# Side-chain replacements in a minibinder against an M23 peptidase domain protein

The target is a peptidase M23 domain-containing protein from Streptomycetaceae.

Target sequence: MYRTLLLALTAAATWPVLPPTVIHPWAPPATPYGPGHRGIDLAAPPGTPVRAAAAGRVTFAGQVAGQGVLTITLPGTASPPLRTTYEPVRALVKEGSDVTAGQIVATAADTPSHCPDGCLHWGLLRGDIYLNPLLLLHRQAPSRLLPVVGVVEPG

Starting binder: MSKEEFKKELKELLNEYKLSEKQKEKVEKDVEDIISNLKKYAYMMKELLTPSRFKKYFVFQIKISEEEAEELAEKMYKLFKKFVKEVLKELQ

Co-folded model of the target and the binder:
Amino acid sequence: MYRTLLLALTAAATWPVLPPTVIHPWAPPATPYGPGHRGIDLAAPPGTPVRAAAAGRVTFAGQVAGQGVLTITLPGTASPPLRTTYEPVRALVKEGSDVTAGQIVATAADTPSHCPDGCLHWGLLRGDIYLNPLLLLHRQAPSRLLPVVGVVEPG
Amino acid sequence: MSKEEFKKELKELLNEYKLSEKQKEKVEKDVEDIISNLKKYAYMMKELLTPSRFKKYFVFQIKISEEEAEELAEKMYKLFKKFVKEVLKELQ
Repeated sequence: MYRTLLLALTAAATWPVLPPTVIHPWAPPATPYGPGHRGIDLAAPPGTPVRAAAAGRVTFAGQVAGQGVLTITLPGTASPPLRTTYEPVRALVKEGSDVTAGQIVATAADTPSHCPDGCLHWGLLRGDIYLNPLLLLHRQAPSRLLPVVGVVEPG
Repeated sequence: MSKEEFKKELKELLNEYKLSEKQKEKVEKDVEDIISNLKKYAYMMKELLTPSRFKKYFVFQIKISEEEAEELAEKMYKLFKKFVKEVLKELQ
């Protein structure tokens, strides 16, 4: 008999824009230089609050090819630690800041893009490998269902 | 290649395209922002500096044709790849 252990593995996560409306889904290219999408685009008119998807430390806030990019490193998530990215943004936090999940960390910028009404590109990386950012949202569910929590003791 | 050689090659590359002086100034300024961050953030910047990023930049921010943007982005990426490689060597 198995007992579900409710360990409060409190790594809360959230969509960086609420309510979420996906404009372009995760669609990784078949080849390194092929067509594809290494992240998720969410509808975000300029000024839209952008929230940290998970708790972490701001490790980059600056301009890359004419648009603001914010990167948050997520300690204890992987080796090397996962990084989540947000662009185009006007950062409200500085490099070195610790942030919590759901904290407003930026506003969506008005940088011209393929989204005429504005969108936020949300990325997730481990080292130099792009990952589906939705993995962050599914981590909440898996933490409640870790092998330890799936064990039931007779009782 | 040195930072000065990179900037010279960048100017020569941009002159191959019919860009206004305002467009060239914007590209040079935005590239300077990348360069200024490169030594501190080289490994992260390496993964952010992609042909797709440069193509979107040229289409939507510089506002050149998609065909010219694709060609220029590939050349820009190759130029940056050479420069980033030298910066990463210096960090070792």

All structures and binding outcomes here are computed predictions, not measurements.

## Trial 1: p.Lys40Asn and p.Arg53Asn

Q: Will p.Lys40Asn with p.Arg53Asn let the binder engage the target more strongly?

A: No, it is predicted to engage far less strongly, so the starting design remains the incumbent. Binder Lys40, on helix 2, forms a salt bridge with target Glu95. Binder Arg53, on helix 3, pairs with target Glu87 and rests against Val64 and Ala65. The variant cannot be placed reliably, plausibly because short, neutral asparagines sustain neither charge pair.

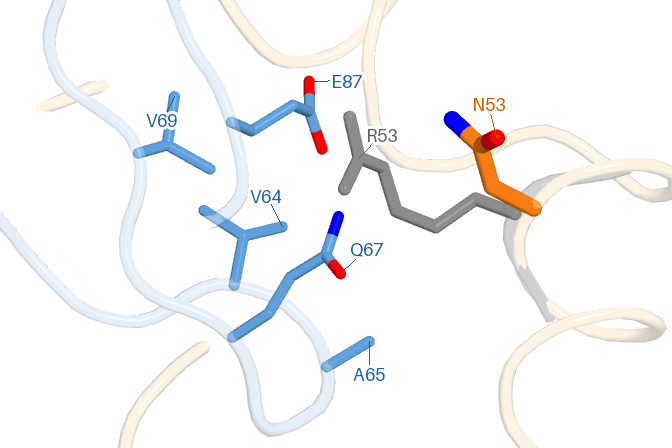
Binder p.Arg53Asn is overlaid on the earlier pose, old side chain gray and new orange, with target Val64, Ala65 and Glu87 in blue. Here and below, any dashes link polar atoms that lie close in one sampled model; the description keeps to bonds found in a majority of the models.

## Trial 2: p.Met44Glu and p.Phe60Tyr

Q: Do p.Met44Glu and p.Phe60Tyr make the binder bind better?

A: Yes, predicted binding goes up, and both replacements enter the incumbent. On helix 2, Met44 lies against target Phe60 and Thr71, whereas Glu44 meets target Thr59 and Phe60. On helix 3, binder Tyr60 adds a hydroxyl while keeping the ring against target Pro112, Ser113 and His114. Binder Tyr41 loses its hydrogen bond to target Glu95, and binder Met45 leaves target Val64. These contacts do not explain the gain, and neither replacement can be credited alone.

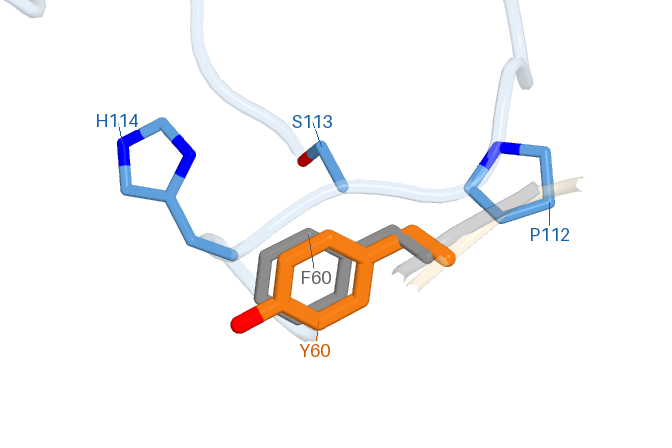
Binder p.Phe60Tyr appears beside target Pro112, Ser113 and His114.

## Trial 3: p.Tyr43Phe and p.Glu44Trp

Q: Do p.Tyr43Phe and p.Glu44Trp undermine what the incumbent does well?

A: Yes, they severely undermine predicted binding and are dropped. In the incumbent, Tyr43 only grazes target Arg83, while Glu44 sits against target Thr59 and Phe60. No dependable complex emerges for the variant. Tryptophan may be too bulky beside that target strand, though the loss of Tyr43's hydroxyl could also matter.

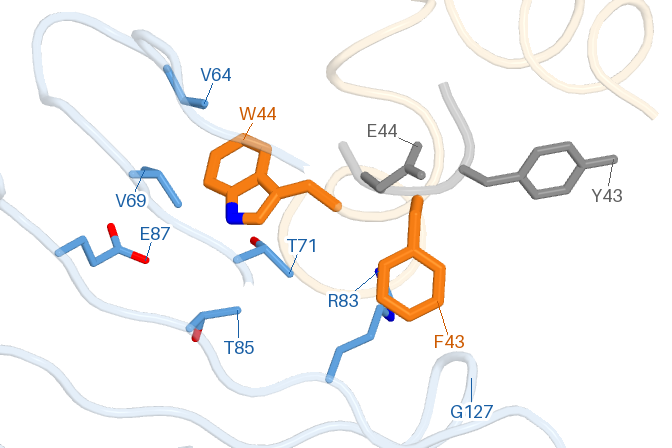
Binder p.Glu44Trp and p.Tyr43Phe are overlaid on the earlier pose near target Thr71 and Arg83.

## Trial 4: p.Tyr57Ile

Q: True or false: p.Tyr57Ile strengthens binding.

A: False; modelled binding gets far weaker, and Tyr57 stays. This helix 3 residue leans on Ala65 in a target loop. With isoleucine, the binder's placement becomes uncertain, suggesting that a shorter, branched side chain cannot cover the loop as a broad ring does.

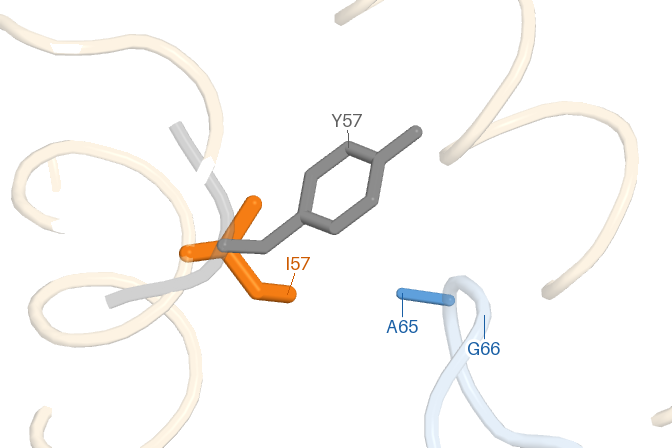
Binder p.Tyr57Ile is shown with target Ala65 and Gly66.

## Trial 5: p.Glu47Leu and p.Arg53Gly

Q: Would p.Glu47Leu with p.Arg53Gly count as affinity maturation?

A: No, predicted affinity erodes sharply, and the incumbent stands. Binder Glu47, on helix 2, touches target Leu125 and the similarly charged Asp128, and has a backbone hydrogen bond to target Tyr130. Leucine would remove that repulsion, but glycine deletes the side chain that pairs with target Glu87 and may loosen helix 3. Without a trustworthy pose, blaming glycine remains an inference.

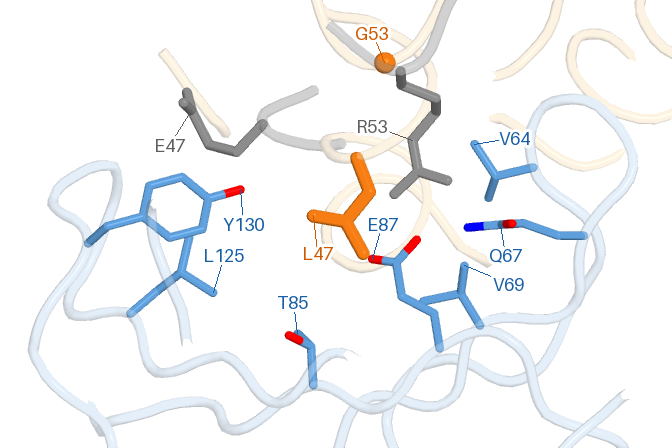
Binder p.Glu47Leu and p.Arg53Gly are overlaid on the earlier pose near target Glu87, Leu125 and Tyr130.

## Trial 6: p.Tyr41Ile

Q: Will p.Tyr41Ile give the binder a stronger hold?

A: No, the predicted hold is weaker, and the replacement is dropped. Tyr41, on helix 2, contacts target Phe60 and Glu95; isoleucine contacts target Phe60 and Val64. Binder Asp30 and Lys40 gain packing, but Glu44 leaves target Phe60 and Glu47 loses its backbone bond to target Tyr130. A ring with a polar edge probably suits this aromatic and acidic patch better.

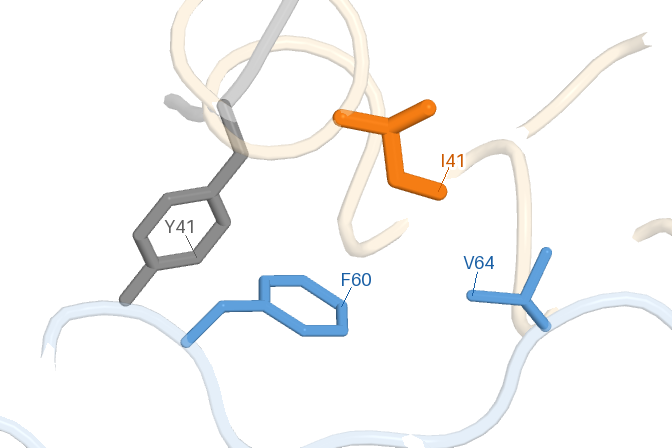
Binder p.Tyr41Ile appears near target Phe60 and Val64, with the old binder overlaid on the new pose.

## Trial 7: p.Glu44Tyr and p.Met45Val

Q: Does binding get better with p.Glu44Tyr and p.Met45Val?

A: No, it is predicted to be far worse, and neither is kept. Binder Glu44 and Met45 both touch target Phe60, and the variant finds no convincing placement. Tyrosine may crowd the site, while valine has less reach than methionine and favors helices less.

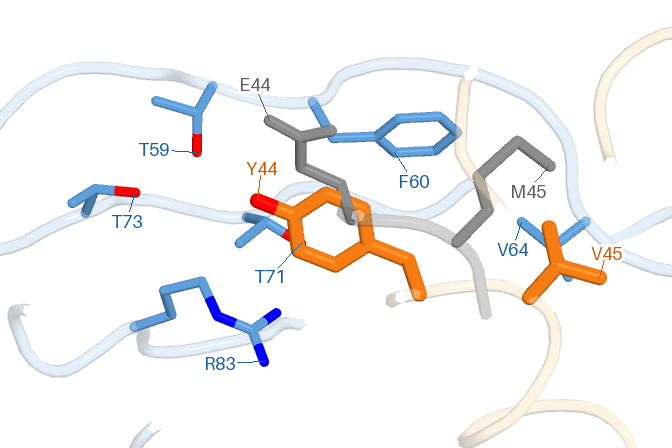
Binder p.Glu44Tyr and p.Met45Val are shown with target Thr59, Phe60 and Val64.

## Trial 8: p.Tyr60Lys

Q: Does p.Tyr60Lys undermine the incumbent's grip?

A: Yes, the modelled grip suffers greatly, so Tyr60 remains. Its ring lies along the target loop of Pro112, Ser113 and His114, whereas the lysine variant has no reliable pose. Proline and histidine often pack well against aromatic faces, which a flexible, charged chain probably cannot imitate.

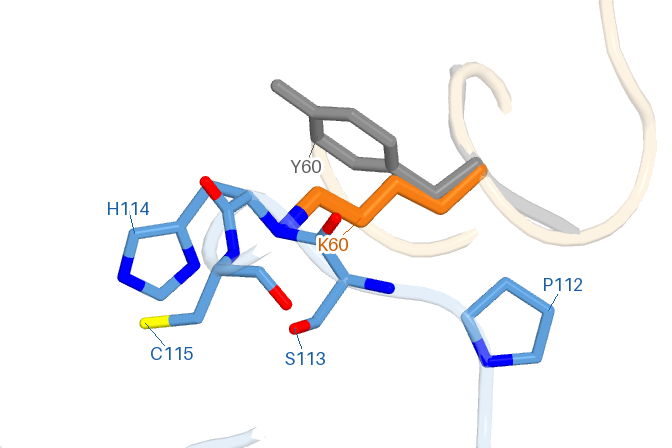
Binder p.Tyr60Lys is overlaid on the earlier pose beside target Pro112, Ser113 and His114.

## Trial 9: p.Tyr41Phe and p.Tyr57Glu

Q: True or false: p.Tyr41Phe with p.Tyr57Glu strengthens binding.

A: False; predicted binding gets much weaker, and both are discarded. Phenylalanine removes a hydroxyl near target Glu95, and glutamate substitutes a charge for the ring on target Ala65. The new contacts are uncertain. Losing that ring is the likelier cause given trial 4, though the effects are not separated here.

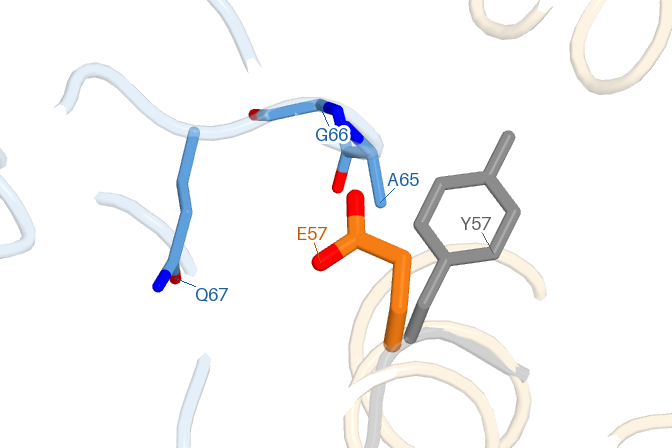
Binder p.Tyr57Glu is overlaid on the earlier pose near target Ala65, Gly66 and Gln67.

## Trial 10: p.Glu47Val

Q: Would p.Glu47Val be considered affinity-maturing?

A: Yes, predicted affinity improves, and Val47 joins the incumbent. It preserves the packing on target Leu125 and Asp128 and the backbone bond to Tyr130. The likely benefit is removing a negative charge beside Asp128. Along helix 2, Asp30 now meets target Gly66, Asp33 meets target Gln63, and Asn37 hydrogen-bonds to the Gln63 backbone, although binder Phe54 leaves target Ala65.

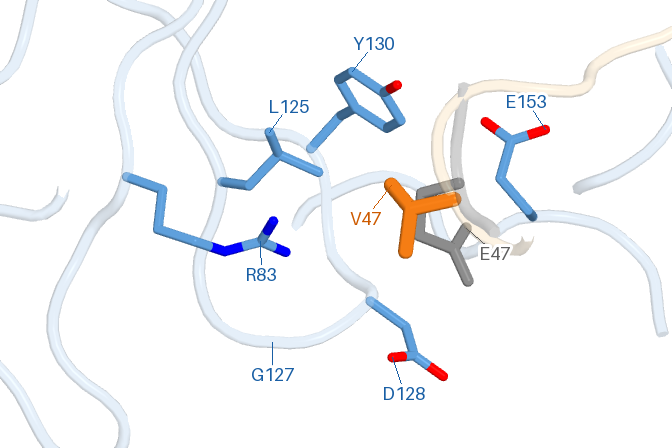
Binder p.Glu47Val appears with target Leu125, Asp128 and Tyr130.

## Trial 11: p.Tyr41His

Q: Will p.Tyr41His let the binder engage more strongly?

A: Yes, more strongly by prediction, and His41 is carried forward. In the incumbent's model, Tyr41 again hydrogen-bonds to target Glu95, besides packing against it and target Phe60. Histidine keeps the bond and the Phe60 contact but sheds the packing on Glu95. A smaller polar ring may fit more comfortably, though the contacts do not establish this.

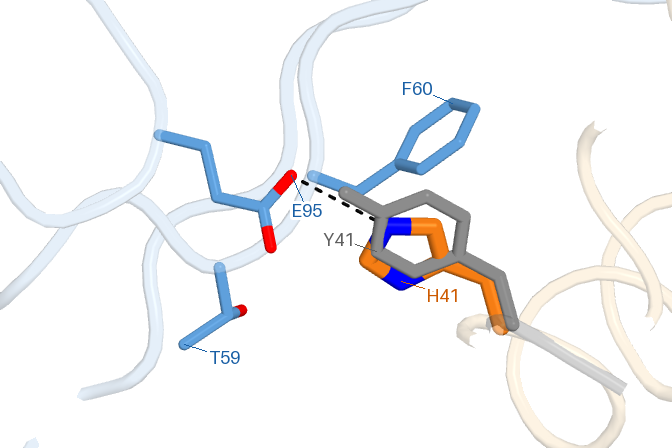
Binder p.Tyr41His is shown with target Thr59, Phe60 and Glu95.

## Trial 12: p.Val47His and p.Gln61Gly

Q: Do p.Val47His and p.Gln61Gly undercut the incumbent?

A: Yes, computed binding falls steeply, and neither is kept. His47 retains valine's contacts and adds a hydrogen bond to target Asp128. Gln61, on helix 3, bonds to the backbone of target Ala65 and touches Gly66 and Thr111; glycine makes no lasting contact. Binder Asn37 also loses its bond to target Gln63. Removing glutamine probably outweighs anything histidine adds.

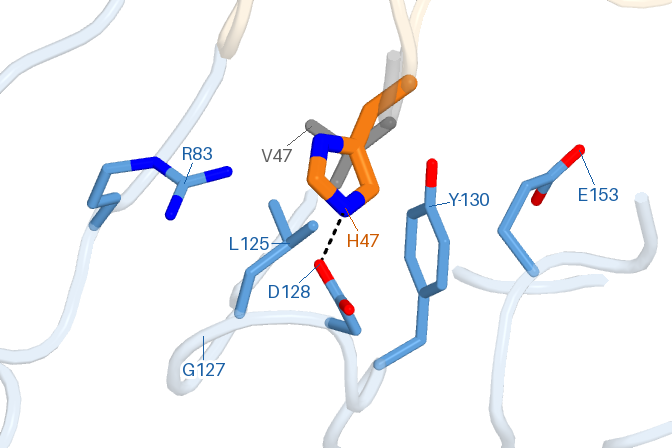
Binder p.Val47His appears beside target Leu125, Asp128 and Tyr130.

## Trial 13: p.Leu48Thr and p.Arg53Met

Q: True or false: p.Leu48Thr with p.Arg53Met tightens binding.

A: False; predicted binding is far weaker, and the incumbent stands. On helix 2, Leu48 only brushes the target, while Thr48 settles against target Val64. Met53 keeps arginine's contact with target Ala65 but loses Val64 and the Glu87 salt bridge. New packing from binder Leu49 and Lys56 apparently cannot compensate.

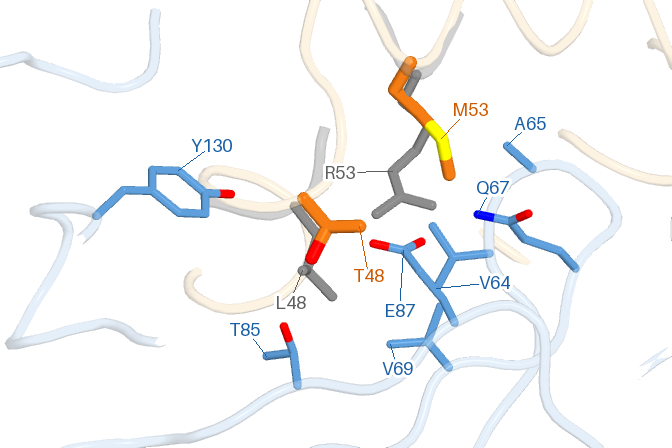
Binder p.Arg53Met and p.Leu48Thr are shown with target Val64, Ala65 and Glu87.

## Trial 14: p.Ile34Lys and p.Asn37Ile

Q: Would p.Ile34Lys and p.Asn37Ile mature affinity?

A: No, expected affinity erodes greatly, and both helix 2 replacements are dropped. Ile34 rests on target Ala65, whereas Lys34 contacts target Gln63 and bonds to its backbone. Ile37 loses asparagine's hold on target Phe60 and Gln63. Binder Arg53 gains a bond to target Tyr130 but slips off Val64 and Ala65, suggesting a disturbed fit around that loop.

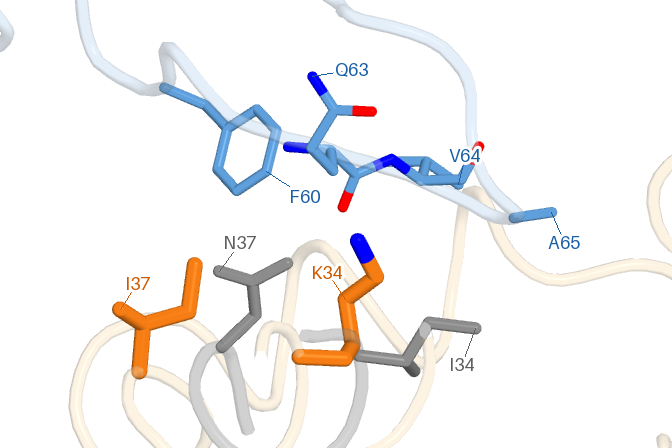
Binder p.Ile34Lys and p.Asn37Ile appear with target Phe60, Gln63 and Ala65.

## Trial 15: p.Arg53Phe

Q: Does p.Arg53Phe make the binder bind better?

A: No, it is predicted to bind worse, so Arg53 stays. Phenylalanine still covers target Val64 and Ala65 but cannot form a salt bridge with Glu87. This suggests that arginine's charge matters beyond its packing. Other shifts may contribute: binder Asp30 and Asp33 gain contacts, while Ile34 and Gln61 lose some.

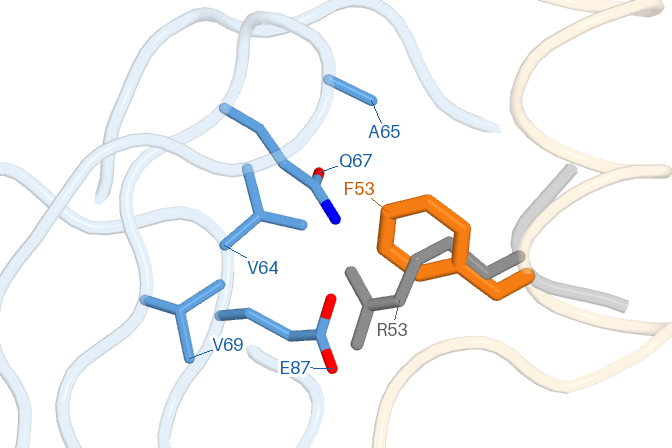
Binder p.Arg53Phe is shown beside target Val64, Ala65 and Glu87.

## The resulting design

The best design carries p.Tyr41His, p.Met44Glu, p.Glu47Val and p.Phe60Tyr, and is predicted to bind far better than the start.

Final sequence: MSKEEFKKELKELLNEYKLSEKQKEKVEKDVEDIISNLKKHAYEMKVLLTPSRFKKYFVYQIKISEEEAEELAEKMYKLFKKFVKEVLKELQ

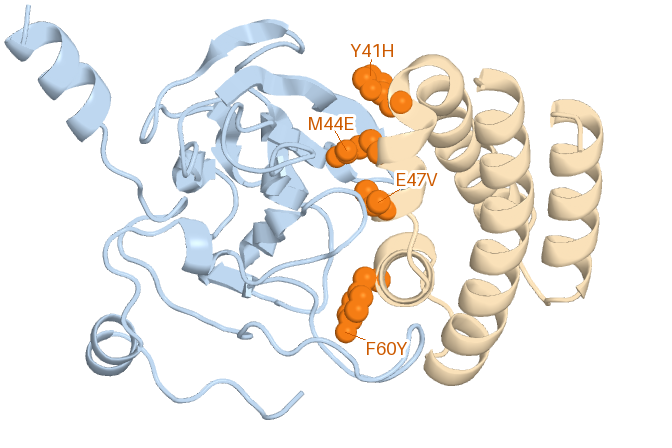
The final complex shows the target in pale blue and the binder in pale orange, with replaced side chains as orange spheres.

## What this target wants from a binder

On binder helix 3, the predictions favor Arg53 opposite target Glu87, and aromatic rings at positions 57 and 60 against the target's Ala65 and Pro112 loops. Gln61, bonding to the target backbone, probably matters too.

On helix 2, they favor a compact polar ring at 41, between target Phe60 and Glu95, and a small neutral side chain at 47, beside target Asp128. In the final model, Glu44 hydrogen-bonds to target Thr71 and pairs with target Arg83, though its benefit is never isolated.

The predictions argue against removing Arg53's charge, giving up the rings at 41, 57 or 60, or placing an acid at 47. Paired replacements also caution, less conclusively, against large aromatics at 44 and against disturbing binder Ile34, Asn37, Lys40 or Met45.